# Designing a nanobody against a nucleotidyltransferase domain-containing protein

The target is a nucleotidyltransferase domain-containing protein from Actinomycetota.

Target sequence: MAFPAGLPLGQLRAALRRAGALFAFVHGSRARDAHQPDADVDVAAWFGRRVASWEVELPAGVDLLVIDTAGLELAGRVAQHGVLLLDEDPPTRVAWQADRRKRYLDEAHRRAEFVSTVLGGG

Starting nanobody, numbered sequentially along its chain: QVQLQESGGGLVQAGGSLTLSCAVSGLIDDIWSVGWFRQAPGKEREFVAAINWLDGSTYYTDSVKGRFTISRDNAKNTVFLQMNSLKPEDTAVYYCAASGTVTGSLTEGLSYYNYWGQGTQVTVSS

Here is the predicted structure of the unmutated complex.
Amino acid sequence: MAFPAGLPLGQLRAALRRAGALFAFVHGSRARDAHQPDADVDVAAWFGRRVASWEVELPAGVDLLVIDTAGLELAGRVAQHGVLLLDEDPPTRVAWQADRRKRYLDEAHRRAEFVSTVLGGG
Amino acid sequence: QVQLQESGGGLVQAGGSLTLSCAVSGLIDDIWSVGWFRQAPGKEREFVAAINWLDGSTYYTDSVKGRFTISRDNAKNTVFLQMNSLKPEDTAVYYCAASGTVTGSLTEGLSYYNYWGQGTQVTVSS
């Protein structure tokens, strides 16, 4: 029996819970090429309070994004494509995810409308 | 620890269907993903499909998209692989696997799957 490679799920979840995260996702470039097993894990976490990413003690190999203050482009991508890692407050997570998905779609729509209508019209 | 037991394998004609089951027991709260892999004679074990244990997101290798469906019965901690439109090249031993390690890819990397079943044979005749 081989020991697991990478970051144990329980250890990561425990660290996030200890730091007060209410929900979290795996996101970003970590979803690519699994042939690099020592690549960092991109974690986006919602805390519901002011938290600086460097204040959170996490296992080695974890890149933390505090999504409470992330810009819409990144927060929207997380809401749309992130893989759920922790969900200690499902109503808050569902509401956040729905809101960011909606805003992300609305912003993409406005960008497309601006290009085709305003620039084309003049 | 996590234990996995596959069932549902057998002999089926090309174009037919088969459902594999994987019963998951033990410390299931530590599971990130459950997947199906397969190994044909003389070939390396390859990824087939995976499901994220918490949110149910699913992933498939290209050769089975549209034909295979992975799903989970939350009440019974059982993962299913519904295989439709089976082809002779789907002939393999199918393994259920679970990862208790967070990875960026649910689709590859045998080293990320640290719990394995014993396998069930699927044979698709012409």
């Amino acid at each position: 029996m081989a020991f697991p490679a990478g970051l144990p799920l329980g250890q990561l979840r425990a660290a996030l819970r200890r730091a007060g995260a209410l929900f979290a996702f795996v996101h970003g470039s970590r979803a690519r090429d699994a042939h690099q097993p020592d690549a960092d894990v991109d974690v986006a976490a919602w805390f519901g309070r002011r938290v600086a990413s460097w204040e959170v003690e996490l296992p080695a190999g974890v890149d933390l994004l505090v999504i409470d203050t992330a810009g819409l482009e990144l927060a929207g991508r997380v809401a749309q494509h992130g893989v759920l890692l922790l969900d200690e407050d499902p109503p808050t997570r569902v509401a956040w995810q729905a809101d960011r998905r909606k805003r992300y779609l609305d912003e993409a729509h406005r960008r497309a409308e601006f290009v085709s209508t305003v620039l084309g019209g003049g | 620890q996590v234990q996995l037991q596959e069932s549902g394998g057998g002999l089926v004609q090309a174009g037919g269907s088969l459902t594999l089951s994987c019963a998951v027991s033990g410390l299931i709260d530590d599971i990130w993903s459950v997947g199906w892999f397969r190994q044909a004679p003389g070939k390396e074990r390859e990824f087939v499909a995976a499901i994220n244990w918490l949110d149910g997101s699913t992933y498939y290798t290209d050769s089975v998209k549209g034909r295979f469906t992975i799903s989970r019965d939350n009440a019974k901690n059982t993962v299913f692989l519904q295989m439709n439109s089976l082809k002779p090249e789907d002939t393999a031993v199918y393994y259920c696997a679970a990862s208790g390690t967070v990875t960026g890819s649910l689709t590859e990397g045998l080293s990320y799957y640290n719990y394995w079943g014993q396998g069930t044979q699927v044979t698709v005749s012409s």

All structures and binding effects here are computed, not measured.

## Around CDR1 and across the binding loops

Q: The starting nanobody is our first reference, the design to beat. In CDR1, Asp29 hydrogen-bonds through its backbone to target Arg13. Is binding gained or reduced with p.Asp29Phe?

A: Reduced, the prediction says, and no reliable binding pose emerges. A bulky ring may disturb the loop shape that presents this backbone.

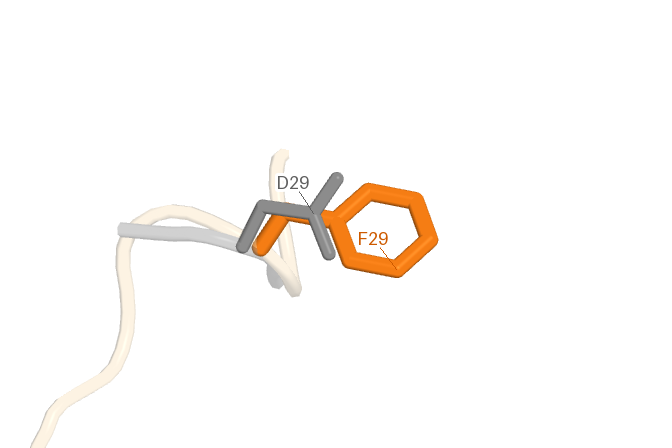
The p.Asp29Phe mutant on the reference pose, with the old side chain gray, the new one orange and no target residue (blue in close-ups) near enough to draw. The close-ups each come from a single predicted structure, whose polar contacts are dashed; the text counts only contacts that most of the models share.

Q: Asn52, in CDR2, rests against target Val83. Would p.Asn52Asp disrupt binding?

A: Yes, predicted binding is disrupted, leaving the placement uncertain. The shape hardly changes, so the likely cost is a charge beside a hydrophobic residue.

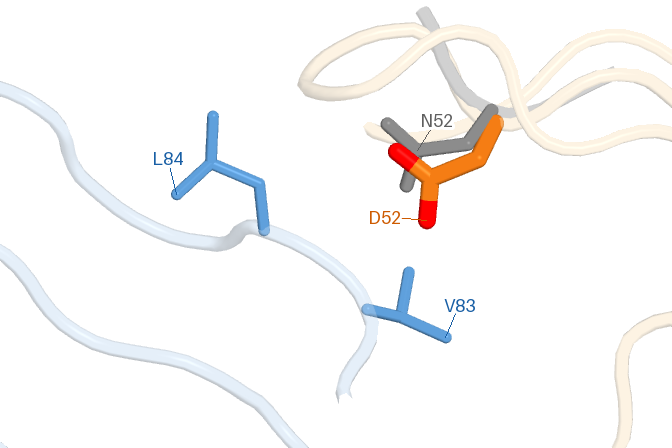
The p.Asn52Asp mutant on the reference pose, with target Val83 and Leu84.

Q: Ile31, in CDR1, only grazes target Leu9 and Arg13. What's the binding verdict on p.Ile31Lys?

A: Unfavorable: weaker predicted binding, with no dependable pose. Isoleucine's hydrophobic bulk may support the loop in a way that a flexible, charged chain cannot.

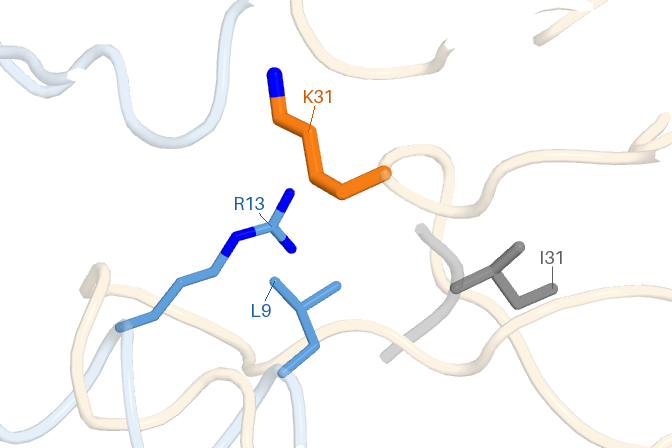
The p.Ile31Lys mutant on the reference pose, with target Leu9 and Arg13.

Q: Thr103, in CDR3, makes no lasting target contact. Will the target be bound less tightly after p.Thr103Phe?

A: Yes, less tightly in the model, which finds no convincing pose. Lost contacts cannot explain this, though the ring might crowd its neighbors.

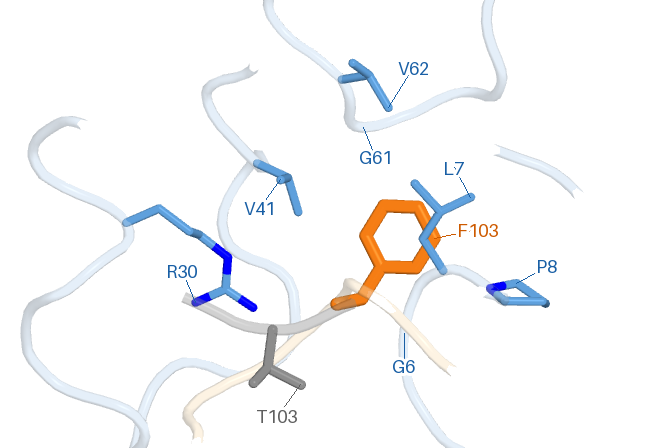
The p.Thr103Phe mutant on the reference pose, with target residues including Leu7, Pro8, Arg30 and Val41.

## CDR2 and its neighbors

Q: Leu54 lies against target Leu84, Leu85 and Leu86. Is binding gained or reduced with p.Leu54Asp?

A: Predicted binding is reduced, and the nanobody has no clear placement. This leucine-rich strand probably needs a hydrophobic partner, since burying a carboxylate means stripping away its water.

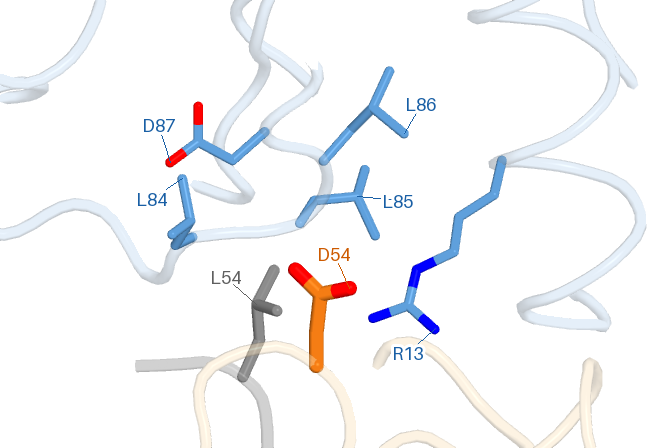
The p.Leu54Asp mutation near target Arg13 and Leu84 through Asp87.

Q: Next door, Asp55 sits against target Leu84 and hydrogen-bonds to its backbone. Would p.Asp55Gly disrupt binding?

A: No, it enhances predicted binding, and this mutant becomes the reference. Gly55 only brushes target Leu84, and the pose shifts. Binder Val102 picks up target Phe3 and Val26 but loses Leu12 and its backbone bond to Leu7, while binder Thr101 leaves target Gly6. Shedding a charge or easing the turn may be worth more than the lost hydrogen bonds.

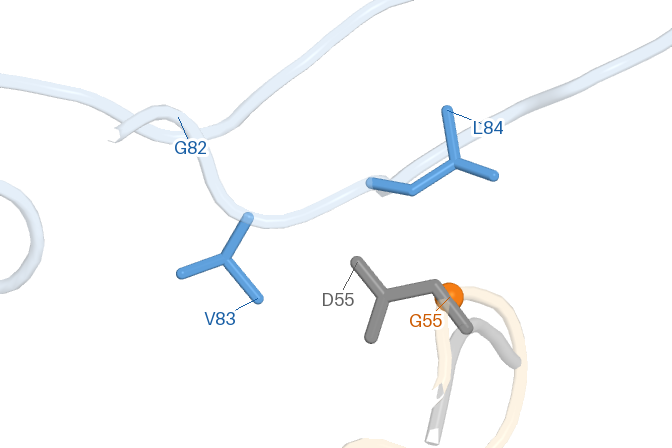
The p.Asp55Gly mutation beside target Gly82, Val83 and Leu84.

Q: Binder Asp30 lightly touches target Leu9, Gly10 and Arg13, binder Asn52 meets target Val83, and binder Gly55 skims target Leu84. What's the verdict on p.Asp30Thr + p.Asn52Arg + p.Gly55Pro?

A: Unfavorable: weaker computed binding, in a different pose. Thr30, Arg52 and Pro55 make only glancing contact with target Leu9, Arg30 and Val83, respectively. A charge at 52 or a stiffer turn could be responsible, but the effects cannot be separated.

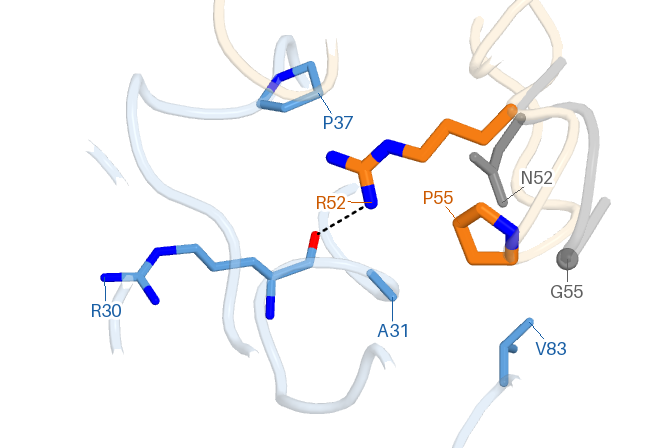
The p.Asn52Arg and p.Gly55Pro mutations, with the old binder laid onto the new pose near target Arg30, Ala31, Pro37 and Val83.

## The CDR1 side of the interface

Q: Trp32 covers target Leu9, Val26, Val83, Leu84 and Leu85. Will the target be bound less tightly after p.Trp32Pro?

A: Yes, far less tightly by prediction, with no trustworthy pose. Proline is probably too small to span this hydrophobic patch, and it also constrains the backbone.

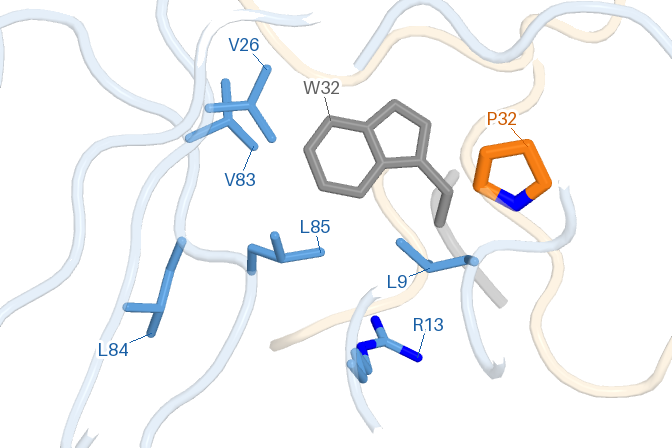
The p.Trp32Pro mutation facing target Leu9, Arg13, Val26 and Val83 through Leu85.

Q: Ile31 still sits at the fringe of target Leu9 and Arg13. Is binding gained or reduced with p.Ile31Glu?

A: Sharply reduced in the prediction, and the pose is unresolved. Glutamate might have paired with the arginine, yet both charges have now fared poorly here. That suggests isoleucine's shape or hydrophobicity is what matters.

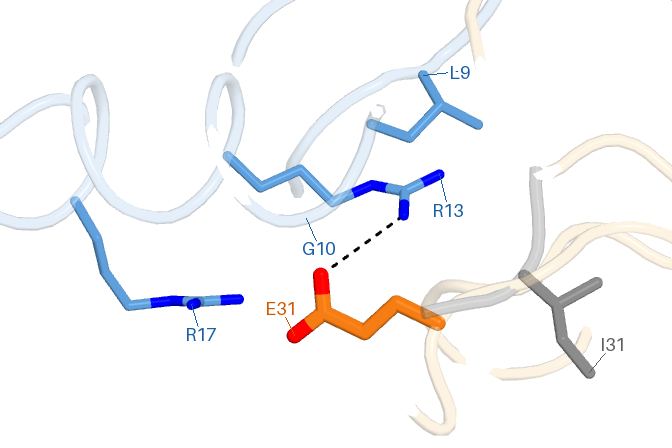
The p.Ile31Glu mutation near target Leu9, Gly10, Arg13 and Arg17.

## The edge of CDR2 and the CDR3 loop

Q: Tyr59, in CDR2, has no consistent target contact. Would p.Tyr59Pro disrupt binding?

A: Yes, modelled binding suffers, so the p.Asp55Gly reference stays. Pro59 grazes target Asp33 in a shifted pose. Binder Thr101 regains target Gly6, and binder Val102 packs against and hydrogen-bonds to target Leu7. However, binder Trp32 and Leu54 both lose target Leu84, and Leu54 also loses target Leu86. Proline may distort the strand that supports CDR2.

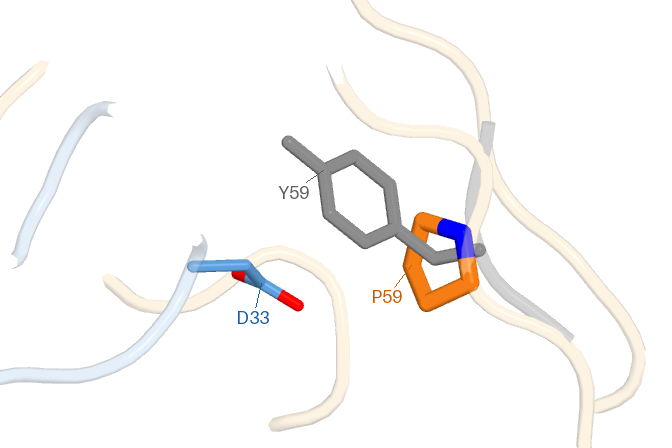
The p.Tyr59Pro mutation near target Asp33, with the old binder laid onto the new pose.

Q: Ile28 in CDR1 and Ser111 in CDR3 have no stable target contacts, while Gly104 in CDR3 just reaches target Arg30. What's the verdict on p.Ile28Thr + p.Gly104Tyr + p.Ser111Ile?

A: Favorable: stronger predicted binding, and all three carry forward into the new reference. Tyr104 lies against target Arg32, Asp40 and Val41 and hydrogen-bonds to the Asp40 backbone, while Thr28 and Ile111 make no persistent contact.

The pose shifts too. Binder Val102 trades target Phe3 and Val26 for Leu12 and the Leu7 backbone bond, binder Thr101 meets target Gly6, and binder Trp32 leaves target Leu84. Tyrosine plausibly fills space that glycine left empty, but no mutant isolates its contribution.

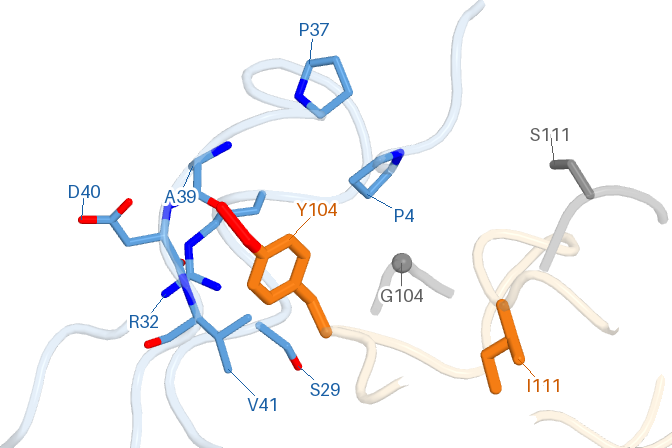
The p.Gly104Tyr and p.Ser111Ile mutations, with the old binder laid onto the new pose near target residues including Pro4, Arg32, Asp40 and Val41.

Q: Binder Leu54 contacts target Leu84 through Leu86, binder Tyr104 holds target Arg32, Asp40 and Val41, and binder Leu110 has no regular partner. Will the target be bound less tightly after p.Leu54Glu + p.Tyr104Asp + p.Leu110Phe?

A: Yes, much less tightly in the model, with no credible pose. Glu54 echoes the earlier acidic substitution there, and Asp104 might repel target Asp40. Any of the three could contribute.

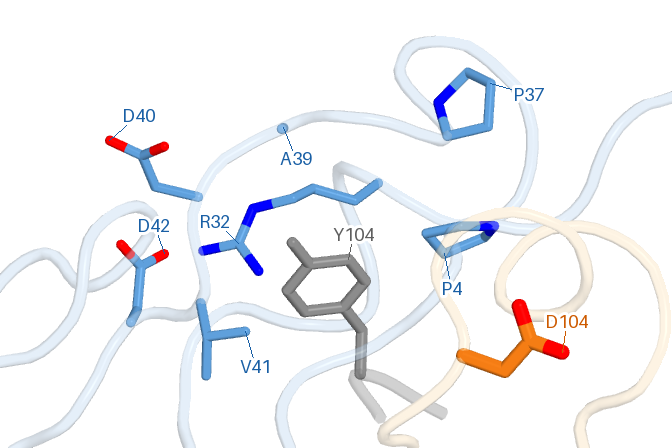
The p.Tyr104Asp mutation on the reference pose, near target residues including Arg32, Asp40, Val41 and Asp42.

Q: Binder Trp32 now covers target Leu9, Val26, Val83 and Leu85, binder Thr101 meets target Gly6 and Leu7, and binder Tyr104 keeps the partners just named. Is binding gained or reduced with p.Trp32Asn + p.Thr101Gly + p.Tyr104Leu?

A: Greatly reduced, by prediction, and no firm pose is found. Three contacting side chains shrink at once, including two aromatics. Lost packing is the likely cause, though it cannot be pinned on one position.

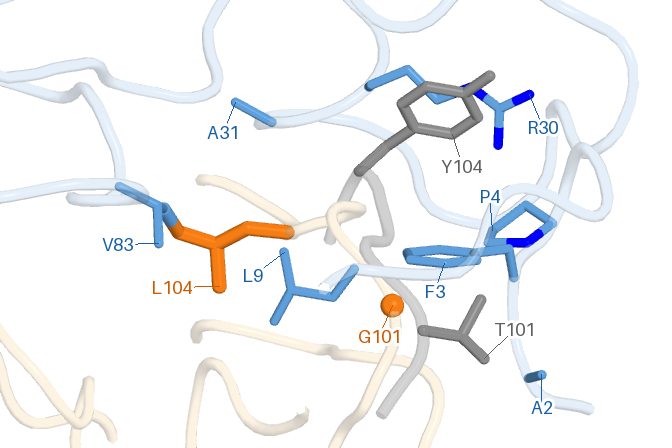
The p.Tyr104Leu and p.Thr101Gly mutations near target residues including Phe3, Leu9, Arg30 and Val83.

Q: Gly100, in CDR3, shares a backbone-to-backbone hydrogen bond with target Leu9. Would p.Gly100Asn disrupt binding?

A: No, it enhances predicted binding, and the mutant takes over as the reference. Asn100 keeps the same bond. Binder Trp32 regains target Leu84, and binder Tyr104 swaps target Arg32 for His27. The new side chain adds no contact itself, so it may help by steadying the loop.

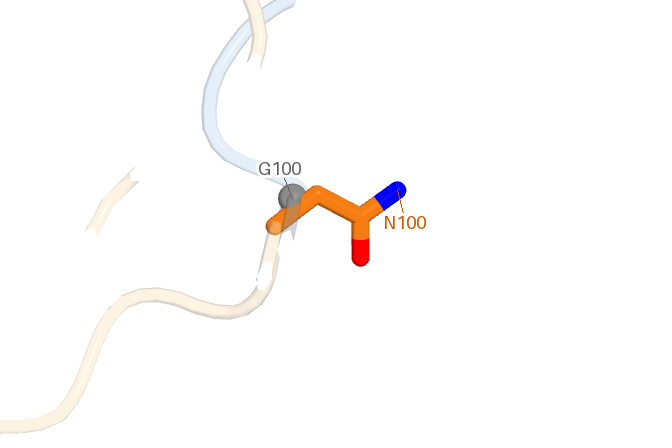
The p.Gly100Asn mutation, with no target residue close enough to draw.

Q: Tyr112, in CDR3, has no sustained target contact in this reference. What's the verdict on p.Tyr112Val?

A: Unfavorable: weaker predicted binding, even though Val112 reaches target Phe3. The contacts don't explain the drop, but the tyrosine ring may help hold CDR3 in shape.

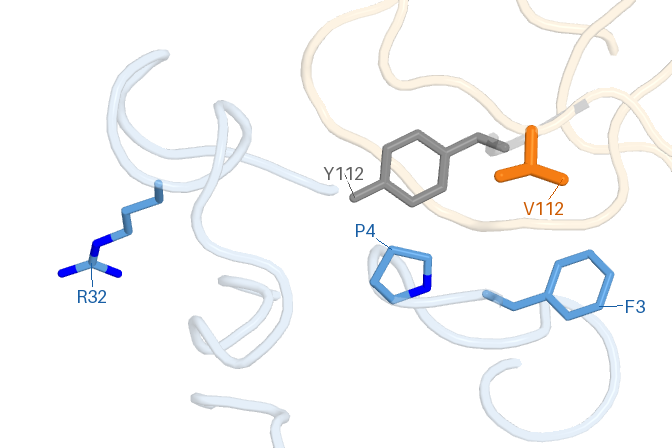
The p.Tyr112Val mutation near target Phe3, Pro4 and Arg32.

## The whole interface

The best design carries p.Ile28Thr + p.Asp55Gly + p.Gly100Asn + p.Gly104Tyr + p.Ser111Ile. It is predicted to bind far better than the starting nanobody, with moderate confidence in the interface.

Final sequence: QVQLQESGGGLVQAGGSLTLSCAVSGLTDDIWSVGWFRQAPGKEREFVAAINWLGGSTYYTDSVKGRFTISRDNAKNTVFLQMNSLKPEDTAVYYCAASNTVTYSLTEGLIYYNYWGQGTQVTVSS

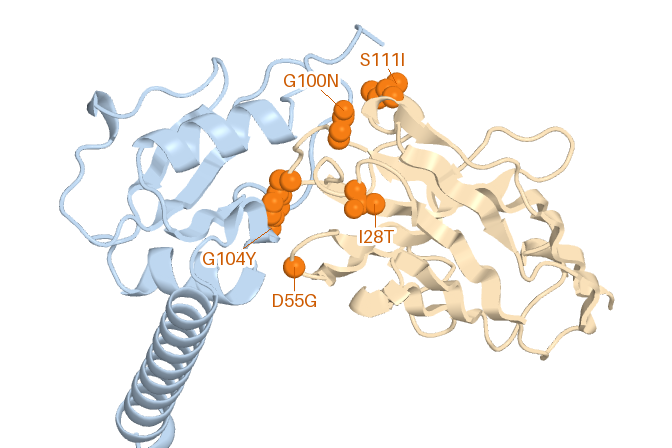
The final complex, with the target pale blue, the binder pale orange and side chains that differ from the start as orange spheres.

The predictions favor hydrophobic cover for the target's Val83–Leu86 strand. A large aromatic suits binder position 32, which also reaches target Leu9 and Val26, and leucine suits position 54. Neutral Asn52 sits against target Val83, and glycine is preferred to aspartate at binder position 55.

They also favor backbone hydrogen bonds from binder Asn100 and Val102 to target Leu9 and Leu7, and from binder Asp29 to target Arg13. Small side chains fill in alongside, with binder Thr101 on target Gly6 and binder Val102 on target Leu9 and Leu12.

Binder Tyr104 and Ile111 are worth keeping, although they were introduced only as part of a group. In the final model, Ile111 meets target Pro4, and Tyr104 lies against target Val26, His27, Gly28 and Val83. The tyrosine's partners vary between models, so its exact placement is uncertain.

On the binder, the predictions argue against charges at 31, 52 and 54, proline at 32 or 59, phenylalanine at 29 or 103, and valine in place of Tyr112. Even positions with little target contact can be costly to change.